Biochemist: The target is methylated-DNA--[protein]-cysteine S-methyltransferase from Spiroplasma: MAKNYGYYHSPIGLLEVIGGQEIIKISLIENVGNRNLSLDSSNNPIVSKCIKQLQQYFEEQLQTFDIPLVIRGTEFQELVWNEVAKIPYGEAISYQEIAKRINRPNALRAVGTAVGKNPIPIIIPCHRVVRAGKSKIIRFGWGKERKIFLQNLEQKKN

The starting minibinder is: RARFAELDFDNLDFERLAALFSGRSRGFGRIFRRFWRLNRNRSPRRRRRYARIFLAAVRALLEEEDD

Co-folded model of the target and the binder:
């Protein structure tokens, strides 16, 4: 049972942050259900710190997250997510490039599936992974409009 | 034709934005209204900044459909 929940009303929707000594998962909540959205997430300083950094990120005051994460999945998923985590703010790389970096250049479909199963979006920046070329297909677990929002937020035009 | 090109991204007006989401763009209008509500408690400057970012994303998606 996840004991450490935090909630942040972000510009793209309600985010649920779950963690203990490390952040485990960030989810977009479409239906509140029986969730307690109280302000008391102070039980867990790591969850509270994560929410503060998410706020700073959306306020364009933070580009690099400094928060401990649990990156747990299959060995393949972890390779993919660790490479995604390295993509700098405001940059994008292709699924093909991810596959190359993990020395699995023929695993393009599997890379795409792993990117889509990212448990900690935004902080593990799967929105920075794109299709190469002129493909119009946009995939993101929280919907294509939110992916493009995050990409555009990171693009400074000043 | 390029109705989004007429937008003043530095001085957005919700009534003008709502007028743009009719006809074929109605689905994005529903998404935008939800987005606008989600951000109702932001400062006016921040709310408009987020709306500008969202509308640029919608514009890009609609322009791809025209091809």
């Amino acid at each position: 049972m996840a004991k450490n929940y935090g909630y942040y009303h972000s510009p793209i929707g309600l985010l649920e942050v779950i963690g203990g000594q490390e952040i485990i998962k960030i989810s977009l909540i479409e239906n509140v259900g029986n969730r307690n959205l109280s302000l008391d997430s102070s039980n867990n300083p790591i969850v509270s710190k994560c929410i503060k950094q998410l706020q700073q990120y959306f306020e364009e005051q933070l580009q690099t997250f400094d928060i401990p994460l649990v990156i747990r999945g299959t060995e393949f998923q972890e390779l993919v997510w660790n490479e995604v985590a390295k993509i700098p703010y405001g940059e994008a790389i292709s699924y093909q490039e991810i596959a190359k970096r993990i020395n699995r250049p023929n695993a393009l479909r599997a890379v795409g599936t792993a990117v889509g199963k990212n448990p900690i979006p935004i902080i593990i920046p799967c929105h920075r992974v794109v299709r190469a070329g002129k493909s119009k297909i946009i995939r993101f677990g929280w919907g294509k409009e939110r992916k493009i929002f995050l990409q555009n937020l990171e693009q400074k035009k000043n | 034709r390029a109705r989004f090109a007429e937008l003043d991204f530095d001085n957005l007006d919700f009534e003008r934005l709502a007028a743009l989401f009719s006809g074929r763009s109605r689905g994005f209008g529903r998404i935008f209204r939800r987005f606008w509500r989600l951000n109702r408690n932001r400062s006016p400057r921040r709310r408009r900044r987020y709306a500008r970012i969202f509308l640029a994303a919608v514009r890009a998606l609609l322009e791809e459909e025209d091809d």

Structural biologist: Every structure and every effect on binding here is a computed prediction, not a measurement.

Biochemist: Take R1M+R34S+F54I+A57S. Binder Phe54 rests on target Glu145 and Phe149, and binder Ala57 on target Ile148; the two arginines have no lasting contact. Would this disrupt predicted binding?

Structural biologist: Yes, predicted binding is severely disrupted. Binder Ile54 keeps only target Phe149, while binder Ser57 stays on target Ile148 and hydrogen-bonds to Asn152. Binder Tyr50 also leaves target Phe149. Thinner packing may be responsible, but no single replacement can be blamed. The start remains the working design.

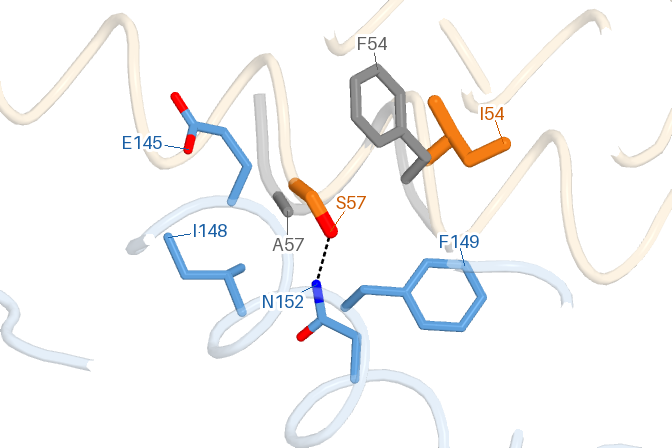
Binder A57S and F54I near target Glu145, Ile148, Phe149 and Asn152, with old side chains gray, new ones orange and target residues blue. The close-ups each come from a single predicted structure, whose polar contacts are dashed; a bond that most other predictions lack is treated as absent in the text.

Biochemist: In R42H+R49I, binder Arg42 starts out hydrogen-bonded to the backbone of target His9 and Ser10, and binder Arg49 salt-bridged to target Glu60. Does this cost us predicted binding?

Structural biologist: Yes, a great deal, and the model cannot place the binder reliably. Isoleucine cannot pair with a carboxylate, which may matter, though the two effects are inseparable.

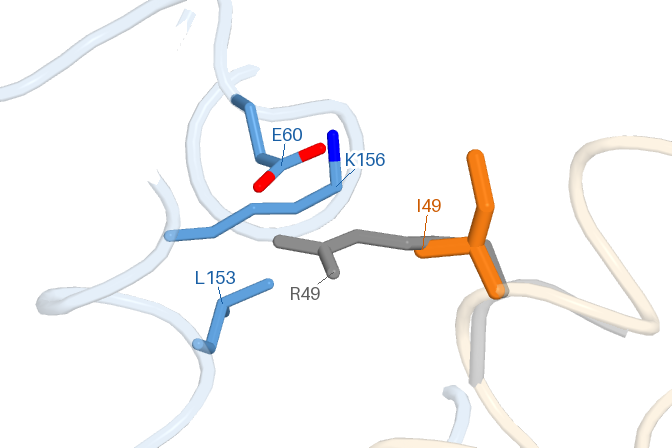
Binder R49I with target Glu60, Leu153 and Lys156.

Biochemist: Consider L38K+R42Q+R46M+E64K. Binder Leu38 covers target Ile12 and Gly13, and binder Arg42 holds the backbone at target His9 and Ser10. Binder Arg46 engages target Glu59 and Glu60, and binder Glu64 meets target Lys136. Does this mutant lose modelled affinity?

Structural biologist: Yes, modelled affinity falls. Binder Lys38 disengages and Gln42 only grazes target His9. Binder Met46 keeps target Glu59 without the Glu60 salt bridge, and binder Lys64 moves to target Ile138. Putting a charge where leucine covered a nonpolar patch plausibly contributes.

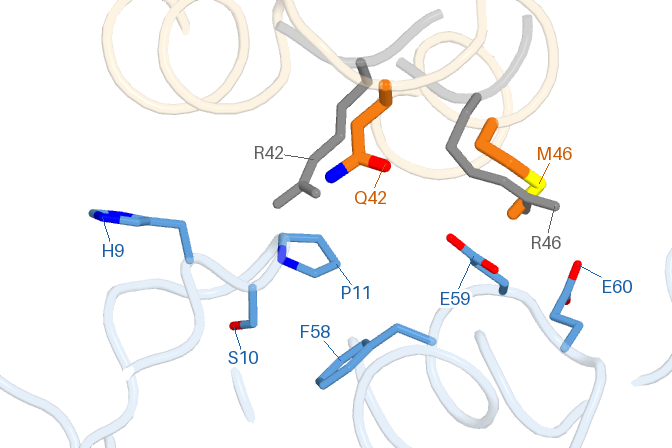
Binder R46M and R42Q near target His9, Ser10, Pro11, Glu59 and Glu60.

Biochemist: Binder Phe35, in the second helix, lies against target Phe149. Is the predicted effect of F35I enhancing, neutral or detrimental?

Structural biologist: Detrimental, by prediction. Binder Ile35 loses target Phe149 and just brushes Pro11. This replacement stands alone, and suggests that a short, branched side chain lacks the reach of the aromatic ring.

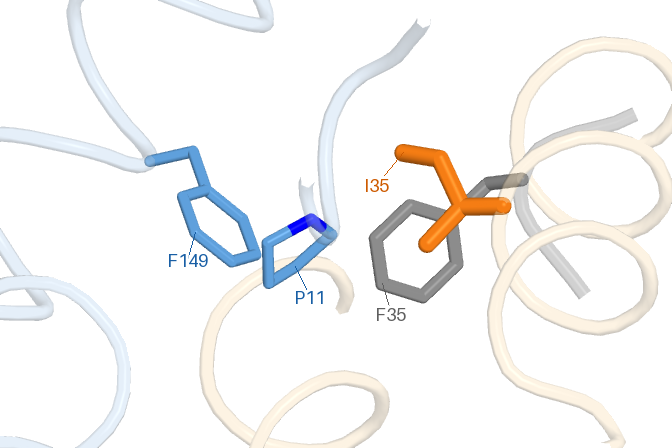
Binder F35I with target Pro11 and Phe149.

Biochemist: F54Y+A56S+A57I+L61W alters the binder's third helix. Its Phe54 contacts target Glu145 and Phe149, its Ala56 skims target Asn152, its Ala57 meets target Ile148, and its Leu61 meets target Lys144 and Ile148. Is predicted affinity better than the working design's?

Structural biologist: No, it is predicted to be poorer. Binder Ser56 hydrogen-bonds to target Asn152, and binder Ile57 spreads across target Glu145, Ile148 and Phe149. But binder Tyr54 disengages, Trp61 trades target Ile148 for Glu145, and binder Phe35 leaves target Phe149. The added bulk may prevent the helices from seating together.

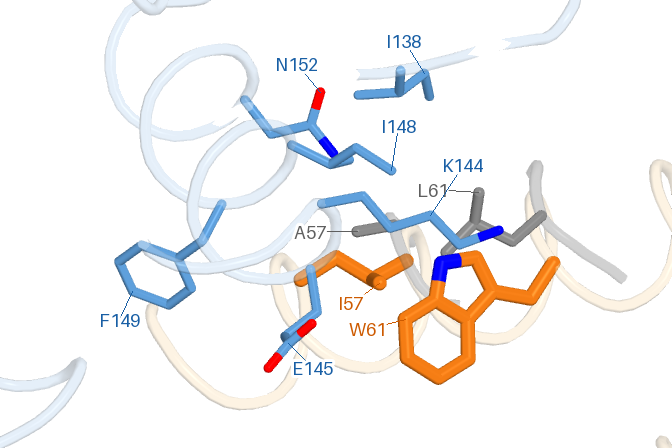
Binder A57I and L61W near target Lys144, Glu145, Ile148, Phe149 and Asn152.

Biochemist: In F28V+N41R+A57T+E64L, binder Phe28 and Asn41 have no stable contact, while Ala57 sits on target Ile148 and binder Glu64 on target Lys136. Which label fits the prediction: beneficial, detrimental or neutral?

Structural biologist: Beneficial in the model, so this becomes the working design. Binder Thr57 packs against target Glu145 and Ile148 and hydrogen-bonds to Asn152, while binder Leu64 reaches target Lys136 and Ile138. Binder Val28 and Arg41 make no lasting contact. Threonine's methyl and hydroxyl seem suited to this partly polar surface, although the credit belongs to the set.

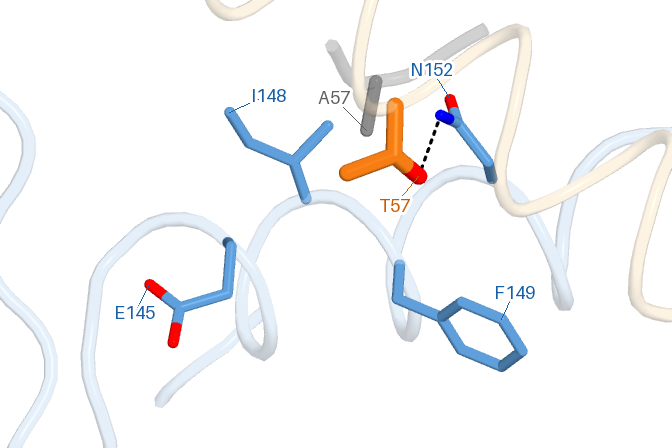
Binder A57T with target Glu145, Ile148, Phe149 and Asn152.

Biochemist: Binder Leu38 covers target Ile12 and Gly13, and binder Ile53 nestles against target Phe149, Asn152 and Leu153. Would L38I+I53Y disrupt computed binding?

Structural biologist: Yes, computed binding weakens. Binder Ile38 swaps target Ile12 for Pro11. Binder Tyr53 keeps the old partners, hydrogen-bonds to target Glu60 and reaches the target's tail, while binder Arg46 shifts its salt bridge from target Glu60 to Glu59. Tyrosine may crowd the site; wider contact need not mean better fit.

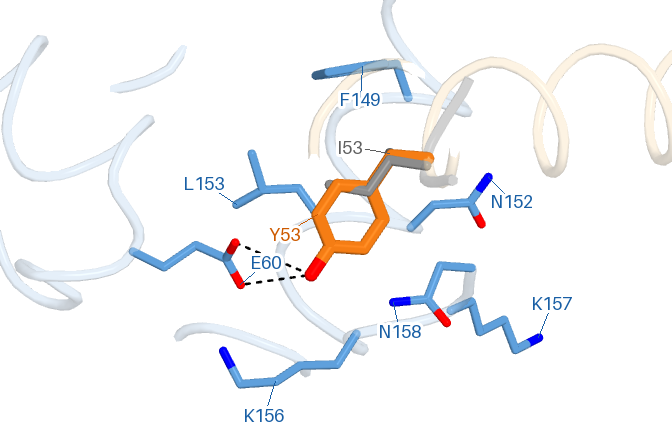
Binder I53Y with target Glu60, Phe149, Asn152, Leu153 and Lys156 to Asn158.

Biochemist: Binder Phe54 now only grazes target Phe149, as binder Glu63 does target Lys136. Does F54N+E63S cost anything in predicted binding?

Structural biologist: Yes, the predicted loss is large, with no dependable pose. Such light contacts hardly explain it. Asparagine is polar and a poor helix former, so it might unsettle the binder itself.

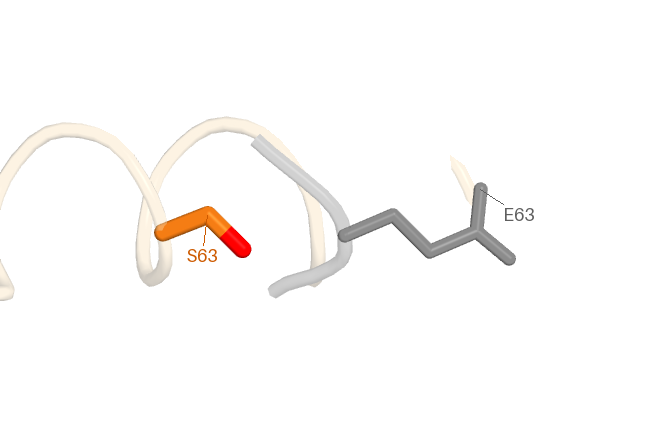
Binder E63S, laid onto the earlier design's pose, with no target residue close enough to draw.

Biochemist: Binder Phe32, in the second helix, has no persistent target contact. Does the F32M mutant lose predicted affinity?

Structural biologist: No, it gains predicted affinity and becomes the working design. Binder Met32 has no persistent contact either, so the interface does not explain the gain. A flexible side chain might ease packing within the binder.

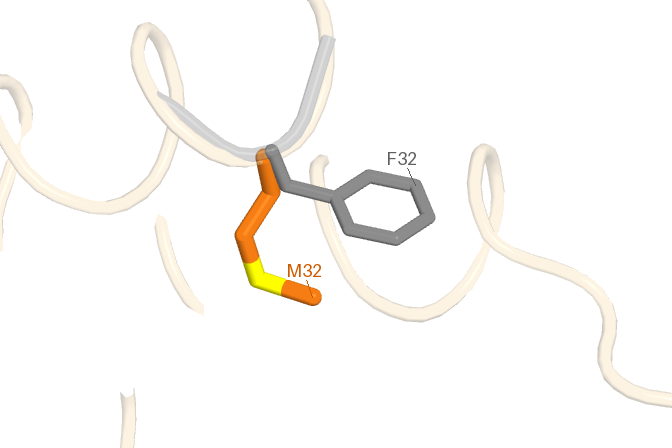
Binder F32M, with no target residue near enough to draw.

Biochemist: Take F35I+R46H+R49E+F54W. Binder Phe35 brushes target Pro11 and Phe149, and binder Phe54 rests on that same Phe149. Binder Arg46 and Arg49 both pair with target Glu60, the former also lying along Glu59. How would you classify the predicted effect?

Structural biologist: Strongly detrimental in the model. Binder Trp54 reaches target Pro11, Ile12, Glu145 and Phe149, but binder Ile35 and Glu49 disengage, and His46 scarcely meets target Glu59. Binder Asn39 also loses target Pro11. Lost salt bridges and an acid placed near target Glu60 probably contribute.

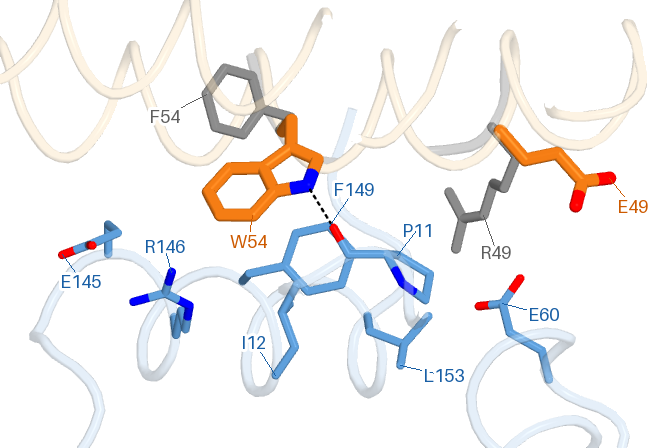
Binder F54W and R49E near target Pro11, Ile12, Glu60, Glu145 and Phe149.

Biochemist: Binder Asn39 hydrogen-bonds to the backbone of target Pro11, and binder Leu64 contacts target Lys136 and Ile138; binder Phe35 and Arg46 sit as just described. Does F35K+N39S+R46I+L64S improve on the working design's expected affinity?

Structural biologist: No, expected affinity is far poorer, and the pose is too uncertain to read. Giving up nonpolar packing, a backbone hydrogen bond and a salt bridge together may simply be too much.

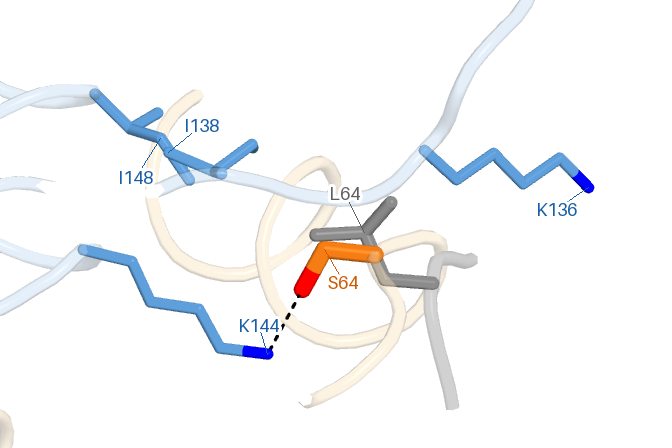
Binder L64S with target Lys136, Ile138, Lys144 and Ile148.

Biochemist: Binder Ala60 touches target Ile148. Is A60Q predicted to be beneficial, detrimental or neutral?

Structural biologist: Neutral, as computed, so binder Ala60 stays. Glutamine keeps target Ile148 and adds a hydrogen bond to Asn152, while binder Asp67 loses its salt bridge to target Lys136. These may offset each other, or the new bond may be worth little over one to water.

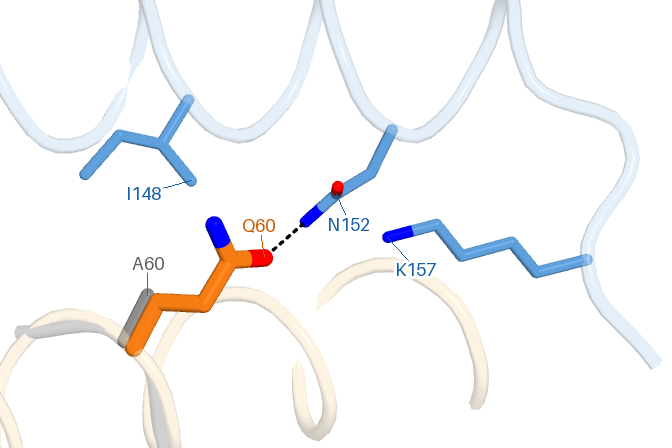
Binder A60Q with target Ile148, Asn152 and Lys157.

Biochemist: Binder Arg46 contacts target Glu59 and pairs with Glu60, while binder Thr57 engages target Glu145, Ile148 and Asn152. Would R46K+T57S disrupt modelled binding?

Structural biologist: Yes, modelled binding drops sharply. Binder Lys46 pairs with target Glu59 instead. Binder Ser57 keeps target Ile148 and bonds to the Phe149 backbone, but loses Glu145 and Asn152. Threonine's methyl may both pack and orient the hydroxyl. Serine here has now appeared in two poor mutants, though never alone.

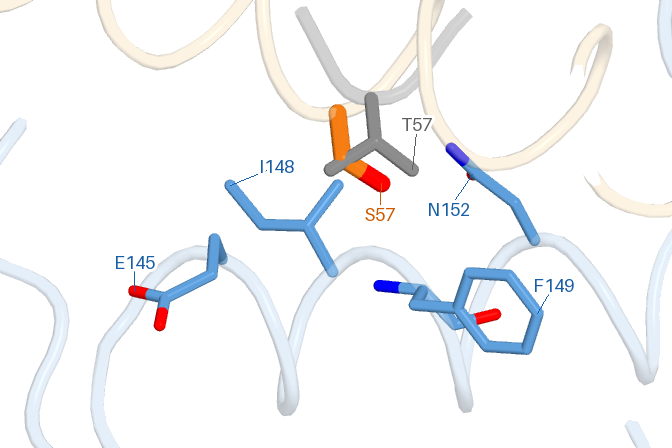
Binder T57S with target Glu145, Ile148, Phe149 and Asn152.

Biochemist: Binder Ile53 sits against target Phe149, Asn152 and Leu153. Does I53D cost us predicted binding?

Structural biologist: Yes, predicted binding suffers badly, and no credible pose emerges. This lone replacement would press a carboxylate against a largely hydrophobic patch, probably stripping its water with nothing to compensate.

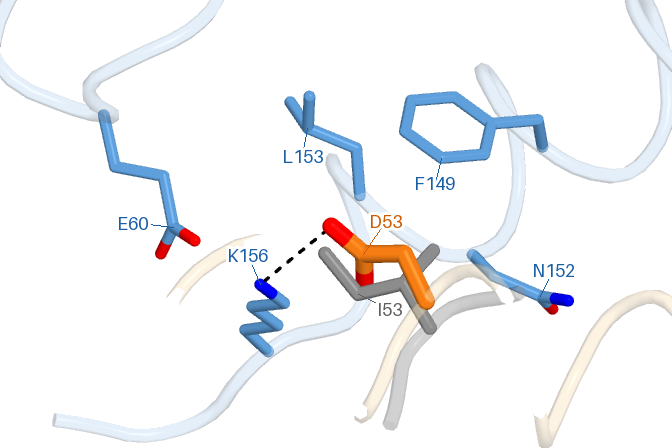
Binder I53D with target Glu60, Phe149, Asn152, Leu153 and Lys156.

Biochemist: R42T+I53V changes that same binder isoleucine, plus binder Arg42, which bonds to the backbone of target His9 and Ser10. Does the mutant lose computed affinity?

Structural biologist: Yes, computed affinity declines. Binder Thr42 has no lasting contact, while Val53 keeps the isoleucine's partners. The smaller valine may fill the site less snugly, but either replacement could be responsible.

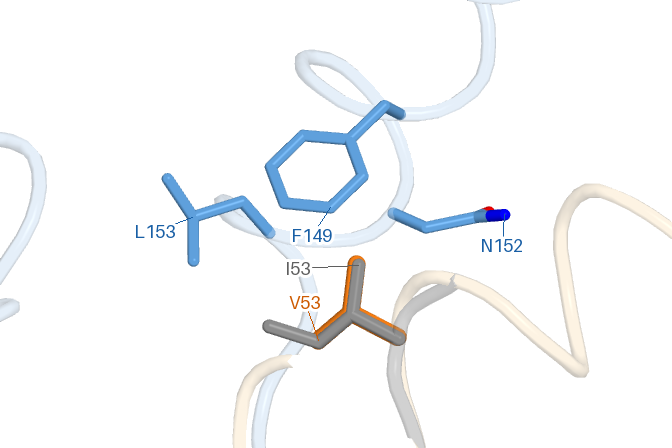
Binder I53V with target Phe149, Asn152 and Leu153.

Biochemist: Binder Arg46 engages target Glu59 and Glu60, and binder Leu64 lies on target Lys136 and Ile138. Is R46L+L64E enhancing, neutral or detrimental in the prediction?

Structural biologist: Neutral in the prediction, and the working design stands. Binder Leu46 retains packing on target Glu59, while binder Glu64 forms a salt bridge with target Lys144. The new ion pair may compensate for the lost one, or neither position may be very demanding.

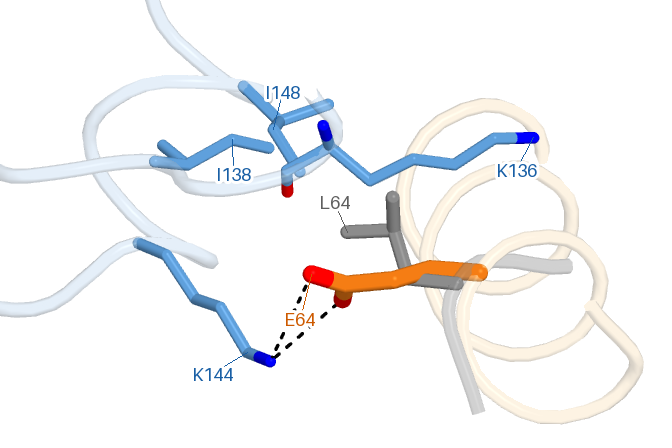
Binder L64E with target Lys136, Ile138, Lys144 and Ile148.

Biochemist: Binder Arg42 still bonds to the backbone of target His9 and Ser10, and binder Phe54 rests on target Phe149. Does R42A+F54I give better predicted affinity than the working design has?

Structural biologist: Yes, predicted affinity improves, and we carry both forward. Binder Ala42 disengages and Ile54 only skims target Phe149, but binder Phe35 gains target Ile12, Glu145 and Arg146. A smaller neighbor may let that ring settle in. So binder Arg42's hydrogen bonds look dispensable, and the earlier loss involving F54I probably reflects its companions or background.

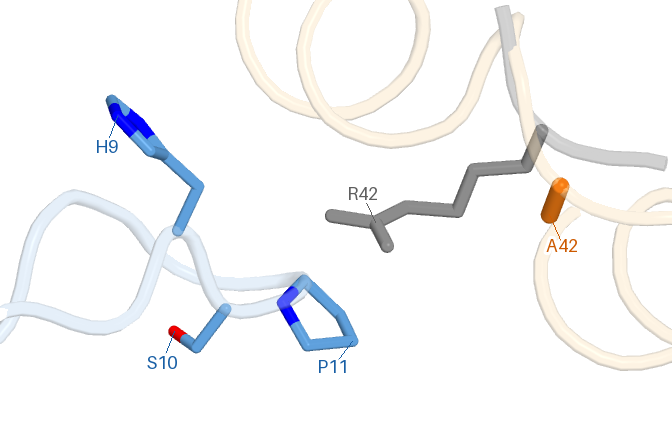
Binder R42A with target His9, Ser10 and Pro11.

Biochemist: Binder Tyr50 lies on target Pro11 and hydrogen-bonds to the Phe58 backbone, while binder Ile53 contacts target Phe149 and Leu153. Which label does the model give Y50T+I53V?

Structural biologist: Detrimental, with a large predicted loss. Binder Thr50 disengages, Val53 contacts target Phe149, Asn152 and Leu153, and the whole binder shifts, taking its Phe35 off target Ile12. Tyrosine's long ring and hydroxyl probably anchor the pose, though valine may share the blame.

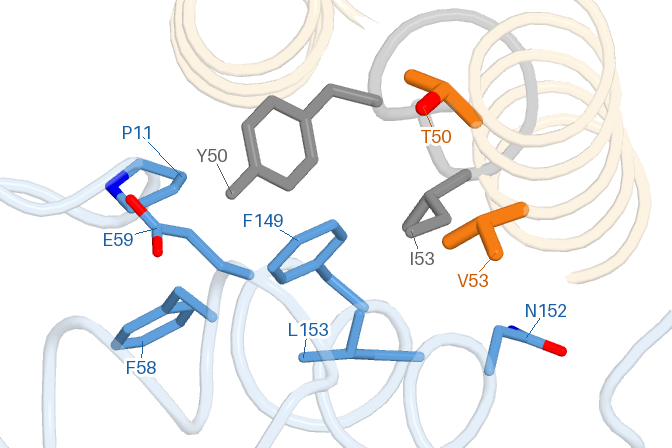
Binder I53V and Y50T near target Pro11, Phe58, Phe149, Asn152 and Leu153.

Biochemist: Binder Asp8, in a loop, and Val58, in the third helix, have no regular target contact. Would D8N+V58A disrupt predicted binding?

Structural biologist: No, it enhances predicted binding, and this becomes the working design. Neither new residue engages the target steadily, so contacts offer no explanation. Alanine favors helices more than valine does, which might help indirectly.

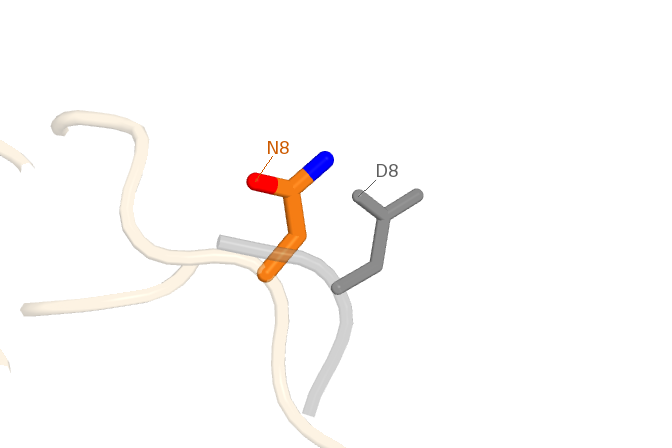
Binder D8N, with no target residue close enough to draw.

Biochemist: Which design is best overall?

Structural biologist: That one, carrying D8N+F28V+F32M+N41R+R42A+F54I+A57T+V58A+E64L. It is predicted to bind far better than the start, with a confidently modelled interface.

Its sequence is: RARFAELNFDNLDFERLAALFSGRSRGVGRIMRRFWRLNRRASPRRRRRYARIILATARALLELEDD

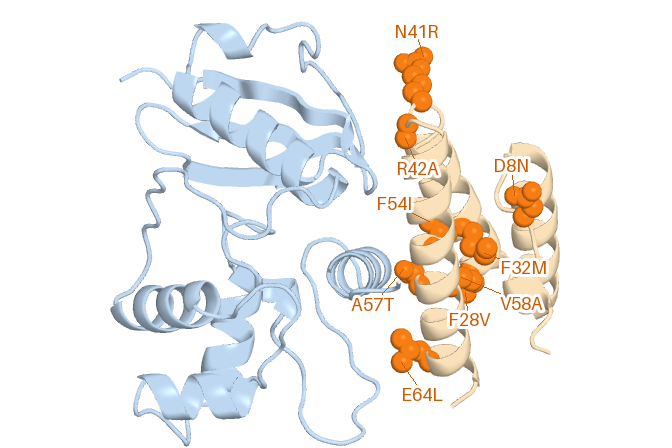
The whole final complex, with the target pale blue, the binder pale orange and side chains that differ from the start as orange spheres.

Biochemist: What does this target want from a binder?

Structural biologist: The predictions favor nonpolar coverage of target Pro11, Ile12, Ile148, Phe149 and Leu153 by the binder's second and third helices. On the binder, that means an aromatic ring at 35 and isoleucine at 53, both supported by single replacements, along with leucines at 38 and 61 and a moderately sized hydrophobic residue at 54.

Around that core, mutants with several replacements suggest keeping binder Asn39 and Tyr50 for hydrogen bonds to the target backbone, binder Thr57 for packing and bonding to target Asn152, and binder Arg49 facing target Glu60. Binder Arg46 also pairs with that glutamate but can be traded in some settings, and binder positions 42, 60 and 64 allow some latitude. Replacements away from the interface can help too.

The predictions disfavor charges on the hydrophobic patch, an acid near target Glu60, shrinking binder residues 35, 50 or 53, serine at binder position 57, and bulk that adds contacts while displacing existing ones.